The target is UPF0235 protein GCM10011489_01620 from Mycobacteriales, possibly a single domain of it.

Target (residues cited without prefix): MAKKNTPRQNTPNPGTPNESGSKESGIPETMTVTVKPGSRKGPLVETAPDGTVTVYVREPATEGRANKAVGEVIARHLGVPKSRVSLIGGATARIKRFRID

Starting antibody Fv (heavy chain H:, light chain L:, each numbered sequentially): VH: DVQLQESGPSLVKPSQTLSLTCSVTGDSVTNDEWSWIRKFPGNRLEYMGYVAIDGITSYNPSLKSRISITRDTSKNQYYLDLNSVTTEDTATYYCANWLFEYWGQGTLVTVSA VL: DIVLTQSPATLSVTPGNSVSLSCRASQSVGKFLHWYQQKSHESPRLLIKYASERASGIPSRFRGRGRGTRFRLSINSVETEDFGMYFCQQGYSDLSTFGGGTKLEIK

Predicted structure:
């Protein structure tokens, strides 16, 4: 069964149709990020010219503290409540996948 | 030391449901996203879908109405159900973690009358 | 869908020579491009992850490079155990896709 937890945001201006298929303008359904834990650069999101995303957090890579911090940084970067961002893959890996509900 | 093992029937009749099990050892099925992939005759690989850490699934649109991926955390297993199979579903089926570092051995499933 | 185009489809090589395999993505996948070897009757084996990082236990004669849409796998001084299929795979989008493969065979 396909997942069905794409959140809806109120669109303040309906005059700009978009053919892409994104549910919310500018908000992806998922993000794959490279995580740099224990970094003094954090909290920071860097997007490379080729579209790859690196997330720096100060928290160490232990016991999911970095995972929670990364989710919060992603939420702030996208301008969404942190409750909408969930880790869906890579709990113990430096490449992680998050879903935005 | 993560290991995956597919199990299930090797022969399924058309219109039936193909059901496979992936047994995971060395990690909890709740600690990662787990995938099903199949390889057709002729060496084409197709990504079928996954079950995420939180139990939510995502499926290849070409299979969406026929596919179900589930898991059982108490048995540390996850499953593939593919409904209404035809001979075109004959393939070797693999389970893998989402980064594809660990693969099962693969199981050939033939769909034949 | 992100289409991965591998070339050549077949590559014949004498052991000891070096080869380079190509994978091109229809849109940028950043560094989220992985390479697999699959020998007959075996599961795919991860060779290179994230474009250039060798997986554990992979000999140094395997090297990956590239970013964005263009990627290459080099095998320096091919050994007899290297013959088989090679696939690239993108892990960038929600649902992954695979290239059509390159068959590496003895000349």
């Amino acid at each position: 069964m396909a997942k069905k937890n794409t959140p809806r945001q109120n669109t303040p201006n309906p005059g700009t149709p978009n053919e892409s298929g994104s549910k919310e303008s500018g908000i992806p359904e998922t993000m794959t990020v490279t995580v740099k834990p224990g970094s003094r650069k954090g909290p920071l999101v860097e997007t490379a010219p080729d579209g790859t995303v690196t997330v720096y957090v100060r928290e160490p890579a232990t016991e999911g503290r970095a995972n929670k911090a990364v989710g919060e940084v992603i939420a702030r970067h996208l301008g969404v409540p942190k409750s909408r961002v969930s880790l869906i893959g890579g709990a113990t890996a430096r490449i992680k996948r998050f879903r935005i509900d | 030391d993560v290991q995956l093992q597919e199990s299930g029937p090797s022969l399924v009749k058309p219109s039936q449901t193909l059901s496979l099990t992936c047994s995971v050892t060395g990690d909890s099925v709740t600690n990662d996203e787990w995938s099903w992939i199949r390889k057709f005759p002729g060496n084409r690989l197709e990504y079928m879908g996954y079950v995420a850490i939180d139990g939510i699934t995502s499926y290849n649109p070409s299979l969406k109405s026929r596919i179900s991926i589930t898991r059982d955390t108490s048995k540390n297993q996850y499953y593939l159900d593919l409904n209404s199979v035809t001979t075109e579903d004959t393939a070797t089926y693999y389970c893998a973690n989402w980064l594809f570092e660990y693969w099962g051995q693969g199981t050939l499933v033939t769909v034949s009358a | 869908d992100i289409v991965l185009t591998q070339s050549p489809a077949t590559l014949s090589v004498t052991p000891g020579n070096s080869v380079s395999l190509s994978c091109r993505a229809s849109q940028s996948v950043g560094k989220f491009l992985h390479w697999y070897q699959q020998k007959s009757h075996e599961s795919p084996r991860l060779l290179i992850k994230y474009a250039s990082e060798r997986a554990s236990g992979i000999p140094s004669r395997f090297r990956g490079r590239g970013r964005g849409t263009r990627f290459r796998l080099s095998i320096n001084s091919v050994e007899t155990e290297d013959f088989g299929m090679y696939f690239c795979q993108q892990g960038y989008s929600d649902l992954s896709t695979f290239g059509g493969g390159t068959k590496l065979e003895i000349k």

All structures and outcomes here are computed predictions, and none has been confirmed by experiment.

## Mutant 1

In terms of binding the target, aspartate in place of H:Glu33, tyrosine in place of H:Ile53 and proline in place of L:Leu95 presumably make the binder inferior to the parent sequence, the best design so far. Neither has a reliable pose, so contacts offer no explanation.

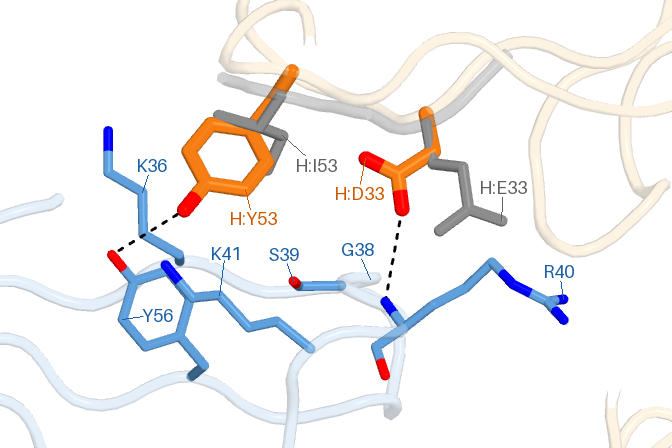
H:Ile53Tyr and H:Glu33Asp with target Lys36, Arg40 and Tyr56, old side chains in gray, new in orange and target residues in blue. The close-ups each come from a single predicted structure, whose polar contacts are dashed; the discussion ignores those that don't recur across predictions.

## Mutant 2

With aspartate in place of H:Glu33 and phenylalanine in place of H:Asp54, the complex is predicted to form less readily. The binder's placement remains uncertain, and the cause with it.

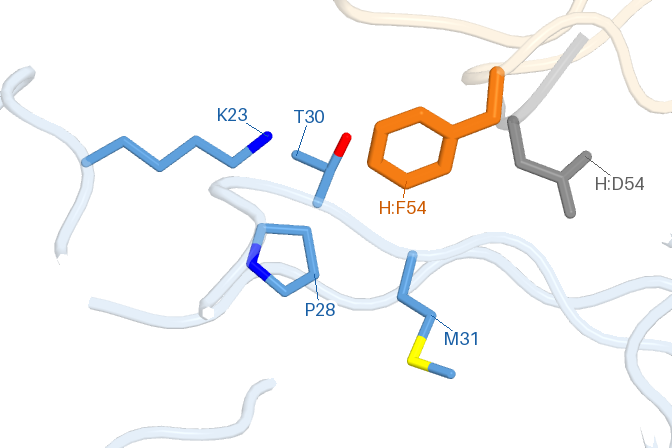
H:Asp54Phe with target Lys23, Pro28, Thr30 and Met31.

## Mutant 3

With asparagine in place of H:Ile53 and valine in place of L:Ser28, predicted affinity falls. Again there is no dependable pose to interpret.

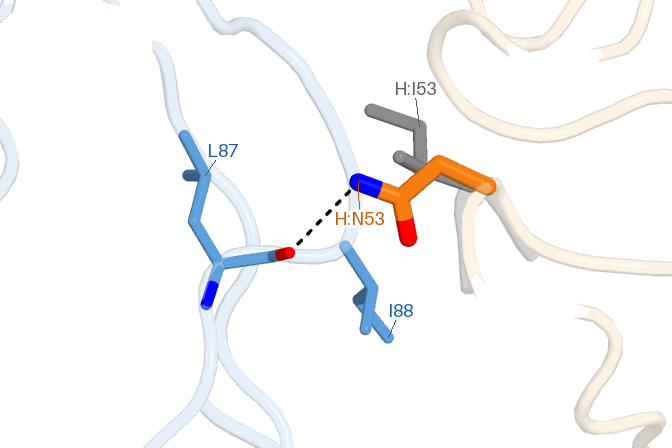
H:Ile53Asn with target Leu87 and Ile88.

## Mutant 4

Tryptophan in place of H:Tyr59, tyrosine in place of L:Ser28 and leucine in place of L:Tyr92 presumably make a binder superior to the parent sequence. A defined pose emerges: H:Trp59 rests against Asn5, L:Tyr28 grazes Asp50, and L:Leu92 finds no consistent partner. No single mutation can be credited. This mutant becomes the parent sequence.

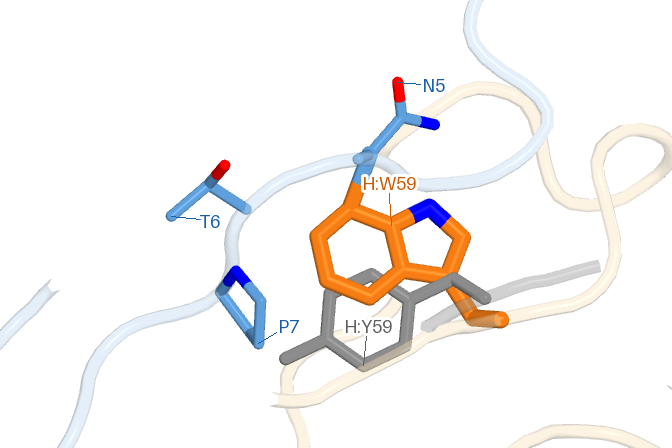
H:Tyr59Trp with target Asn5, Thr6 and Pro7.

## Mutant 5

With arginine in place of H:Ile56 and alanine in place of H:Thr57, the modelled complex forms more readily. H:Arg56 lies against Arg99, as isoleucine did, and adds a salt bridge to Asp101 that may outweigh the neighbouring like charge. Position H:57 has no lasting contact with either side chain. The binder shifts, gaining hydrogen bonds from H:Trp98 to the Ile95 backbone and from the L:Gly91 backbone to Arg97, while losing contacts at Ala91. Both mutations are carried forward.

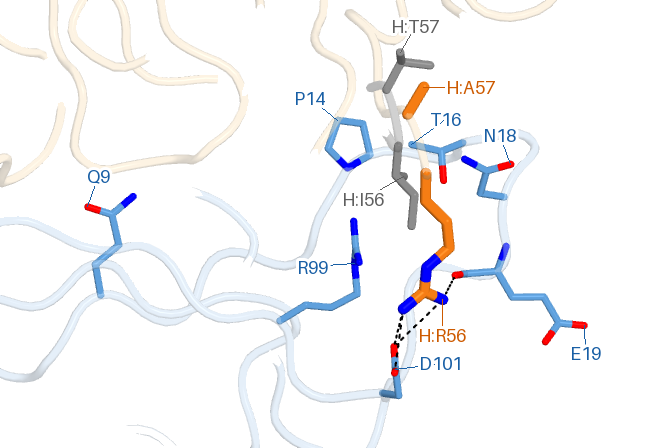
H:Ile56Arg and H:Thr57Ala with target Asn18, Arg99 and Asp101.

## Mutant 6

With lysine in place of H:Asp32, computed affinity falls sharply. The aspartate hydrogen-bonds to the Gly90 backbone, whereas the mutant has no reliable pose. A short carboxylate can accept a backbone amide's hydrogen, a role the long, positive lysine probably cannot fill.

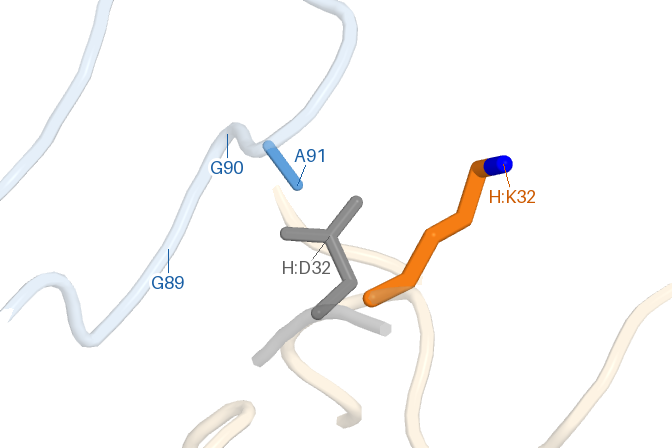
H:Asp32Lys with target Gly89, Gly90 and Ala91.

## Mutant 7

Proline in place of H:Arg56 presumably makes the binder far inferior to the parent sequence. No defined pose survives. Proline cannot supply the salt bridge to Asp101, and its ring may also distort CDR-H2.

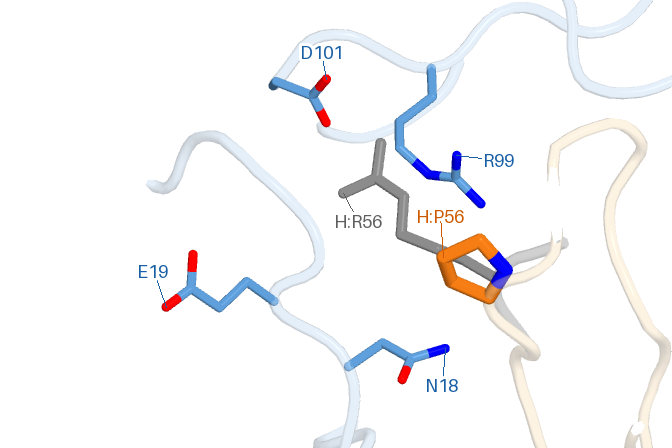
H:Arg56Pro with target Asn18, Arg99 and Asp101.

## Mutant 8

With tyrosine in place of H:Glu33 and asparagine in place of H:Arg56, the complex is expected to form much less readily. The pose becomes uncertain. Neutral side chains replace two salt-bridge partners, H:Glu33 for Arg97 and H:Arg56 for Asp101, and their effects cannot be separated.

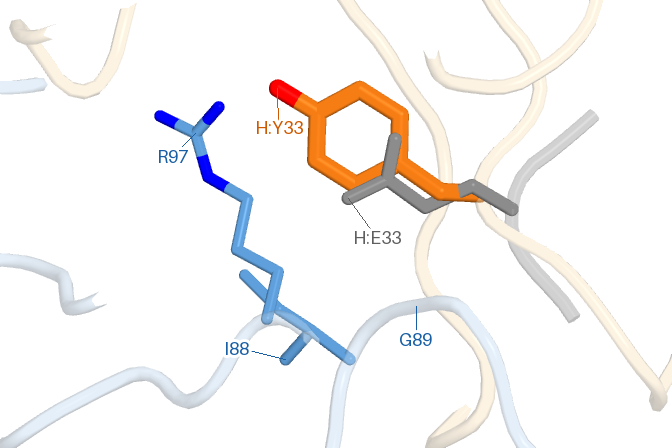
H:Glu33Tyr with target Ile88, Gly89 and Arg97.

## Mutant 9

With leucine in place of L:Gly91, predicted affinity rises substantially. The contacts do not explain why: the backbone hydrogen bond to Arg97 persists, the side chain adds no target contact, and the shifted pose loses a salt bridge between L:Glu53 and Arg94. Leucine, being less flexible than glycine, may steady CDR-L3. It joins the parent sequence.

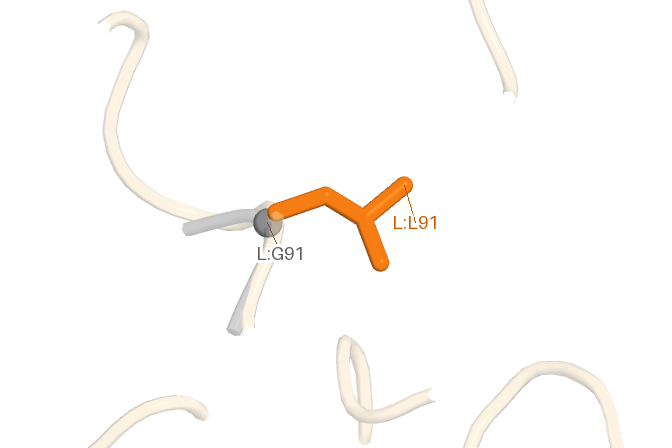
L:Gly91Leu, with no target residue near enough to be drawn.

## Mutant 10

Serine in place of both H:Asp32 and H:Gly55, with glycine in place of H:Tyr50, presumably yields a binder far inferior to the parent sequence. H:Ser32 only brushes Gly90, without the aspartate's hydrogen bond. H:Gly50 gives up light contact with Ile88 and Arg99, and position H:55 stays unengaged. As the binder moves, the backbone bonds from L:Leu91 to Arg97 and L:Leu92 to Thr32 break, and new polar contacts from L:Asp94 apparently do not compensate.

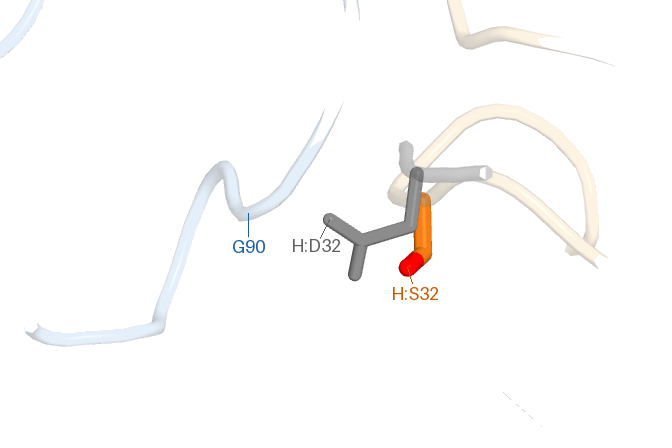
H:Asp32Ser with target Gly90.

## Mutant 11

With threonine in place of H:Ala57, glycine in place of L:Leu91 and tyrosine in place of L:Leu92, the modelled complex forms far less readily. These reversions leave no dependable pose. H:Ala57 merely skims Asn13 in the parent sequence, whereas both leucines make backbone hydrogen bonds to the target. Given mutant 9, the return of glycine probably contributes.

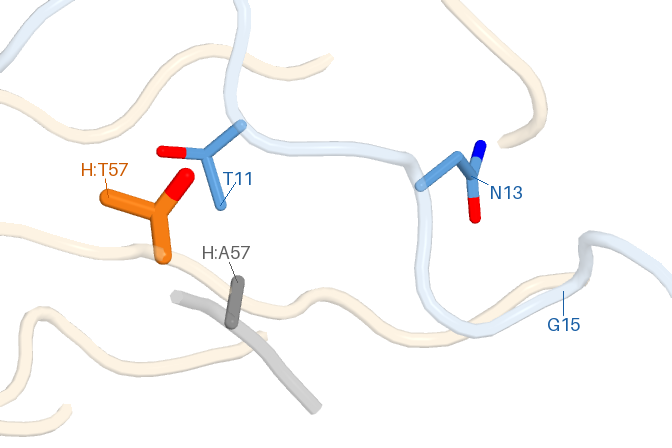
H:Ala57Thr with target Thr11, Asn13 and Gly15.

## Mutant 12

With isoleucine in place of H:Arg56 and tyrosine in place of L:Leu92, computed affinity drops steeply. In a shifted pose, H:Ile56 meets Arg8 instead of Arg99 and Asp101, and L:Tyr92 trades the backbone bond to Thr32 for a glancing contact with Pro17. Packing at Gly90 and Ile95 also suffers. Either mutation could be responsible.

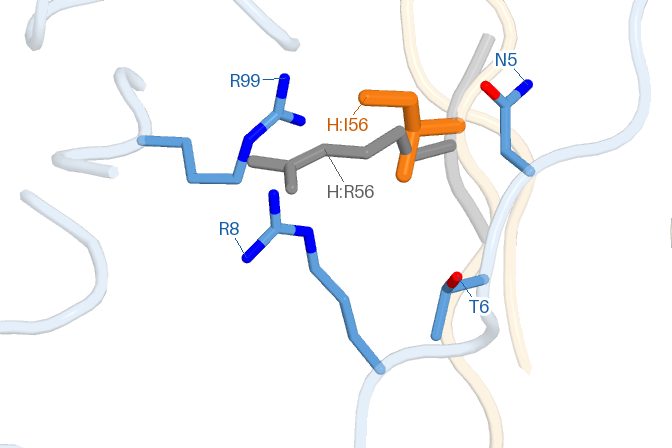
H:Arg56Ile with target Asn5, Arg8 and Arg99.

## Mutant 13

Isoleucine in place of L:Asp94 presumably leaves the binder far inferior to the parent sequence. Aspartate lies against Thr30 and Arg97, but isoleucine retains only Thr30. The pose changes, and Arg97 also loses H:Glu33 packing and its bond to the L:Leu91 backbone. A negative charge here seems to help hold that arginine in the interface.

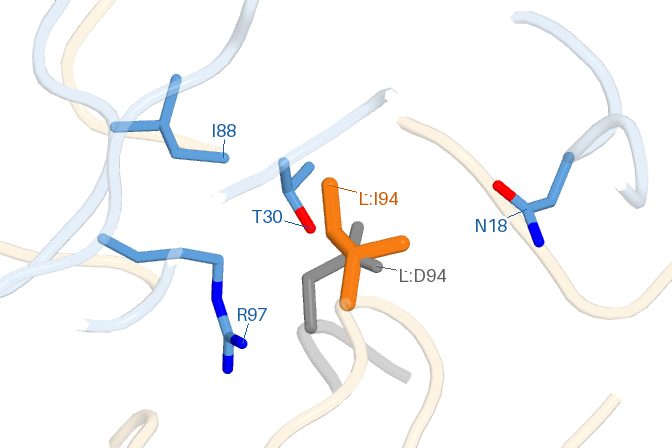
L:Asp94Ile with target Asn18, Thr30, Ile88 and Arg97.

## Mutant 14

With leucine in place of H:Glu33 and serine in place of L:Tyr28, the complex is predicted to form more readily. H:Leu33 forfeits the salt bridge to Arg97 but keeps Gly89 and reaches Ile88, a fitting hydrophobic partner. L:Ser28 hydrogen-bonds to the backbone of Asp50, which tyrosine only grazed. The binder resettles, with framework residues H:Tyr79 and H:Asp81 engaging Arg8. The gain cannot be apportioned, and both mutations enter the parent sequence.

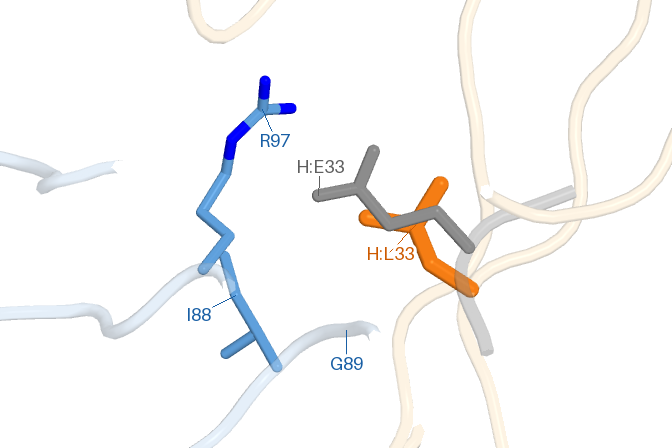
H:Glu33Leu with target Ile88, Gly89 and Arg97.

## Mutant 15

With tyrosine in place of L:Gly30, expected affinity falls. Glycine only skirts Asp50 and Thr52, while the ring presses against Asp50 and Gly51. Its bulk appears to displace the binder: despite new contacts elsewhere, H:Leu33 leaves Gly89, H:Trp59 leaves Thr16 and H:Tyr79 leaves Arg8.

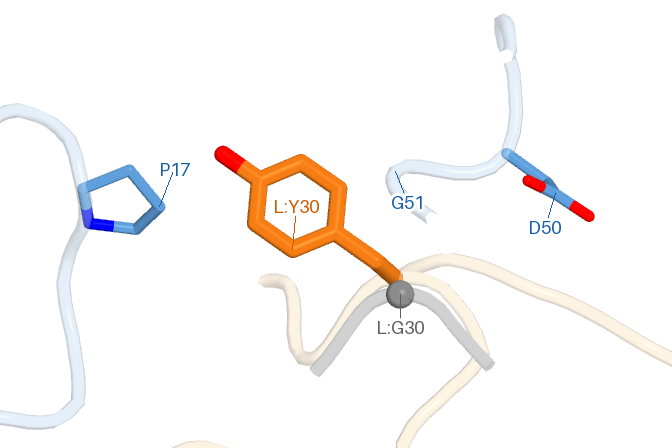
L:Gly30Tyr with target Pro17, Asp50 and Gly51.

## Mutant 16

Arginine in place of H:Leu33 and leucine in place of H:Ile53 presumably make a binder far inferior to the parent sequence. H:Arg33 loses Ile88 and brings a positive charge close to Arg97. H:Leu53 still covers Leu87 through Gly89, but lacks isoleucine's contact with Ala91 and its backbone bond to Ile88. Repulsion and poorer strand pairing may both contribute.

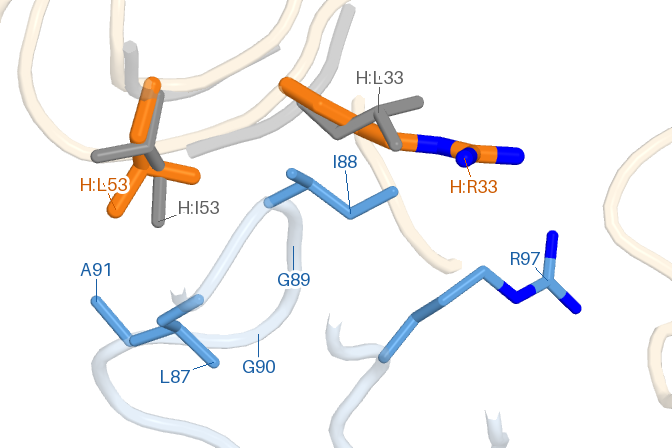
H:Ile53Leu and H:Leu33Arg with target Leu87, Ile88, Gly89, Ala91 and Arg97.

## Mutant 17

With lysine in place of H:Trp59, tyrosine in place of L:Ser28 and leucine in place of L:Gly30, the modelled complex forms less readily. Tryptophan spans Gly15 to Pro17 and makes a backbone bond with Asn18; lysine holds none of these. L:Tyr28 loses the bond to Asp50, and L:Leu30 meets Gly51. The pose shifts, releasing Arg8 and the H:Trp98 bond to Ile95. As in mutant 15, bulk at L:30 may be unwelcome.

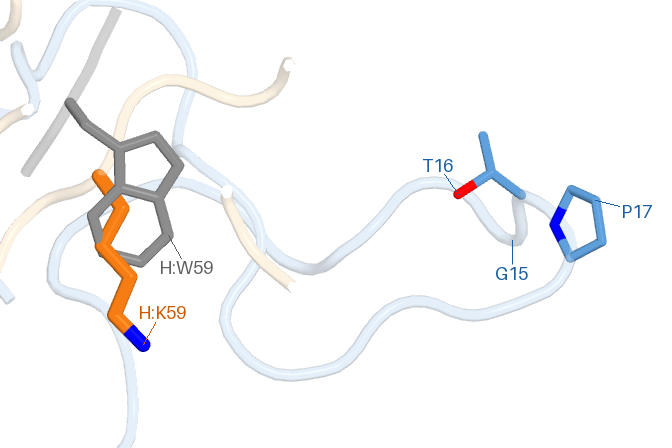
H:Trp59Lys with target Gly15, Thr16 and Pro17.

## Mutant 18

With lysine in place of H:Ser58 and tyrosine in place of H:Trp59, predicted affinity holds roughly steady. H:Lys58 exchanges faint contacts with Thr16 through Asn18 for a salt bridge to Glu29. H:Tyr59 keeps none of tryptophan's contacts, and the framework releases Arg8. Either the new bridge offsets these losses or the target's N-terminal loop contributes little. The parent sequence is retained.

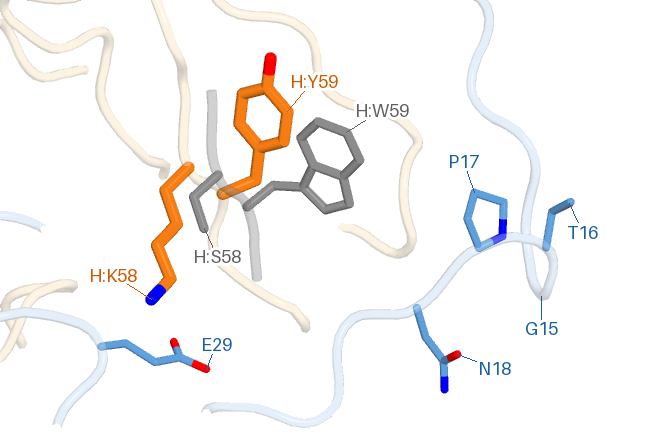
H:Ser58Lys and H:Trp59Tyr with target Gly15, Thr16, Pro17, Asn18 and Glu29.

## What the predictions favor

The best design is mutant 14, with a confidently modelled interface and far better predicted binding than the start. It carries H:Leu33, H:Arg56, H:Ala57, H:Trp59, L:Leu91 and L:Leu92.

Final sequence: VH: DVQLQESGPSLVKPSQTLSLTCSVTGDSVTNDLWSWIRKFPGNRLEYMGYVAIDGRASWNPSLKSRISITRDTSKNQYYLDLNSVTTEDTATYYCANWLFEYWGQGTLVTVSA VL: DIVLTQSPATLSVTPGNSVSLSCRASQSVGKFLHWYQQKSHESPRLLIKYASERASGIPSRFRGRGRGTRFRLSINSVETEDFGMYFCQQLLSDLSTFGGGTKLEIK

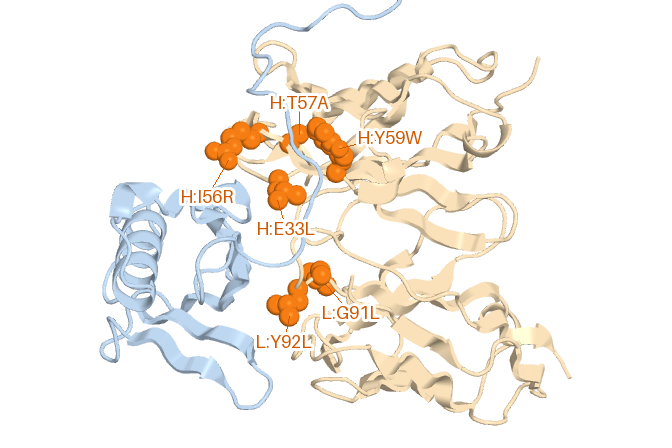
The final complex, target in pale blue and binder in pale orange, with side chains that differ from the start as orange spheres.

The predictions favor hydrophobic cover over two target strands: H:Leu33 and H:Ile53 around Ile88 and Gly89, and H:Trp98, H:Leu99, L:Phe32 and L:Tyr50 around Ile95. Arg97 is held by the backbone of L:91 to L:94 and a salt bridge from L:Asp94. Leucine is preferred to glycine at L:91, probably for its effect on the loop.

Around this core, the models favor aspartate at H:32 for the Gly90 backbone and arginine at H:56 for Asp101, while H:Asp54 pairs with Arg99. Small residues at L:28 and L:30 appear to suit the Asp50 loop. Contacts with the N-terminal loop seem more negotiable.

The single mutations argue against lysine at H:32, proline at H:56, isoleucine at L:94 and tyrosine at L:30. Combined mutations suggest, less firmly, avoiding positive charge beside Arg97 and preserving the backbone hydrogen bonds to Thr32, Ile88 and Arg97.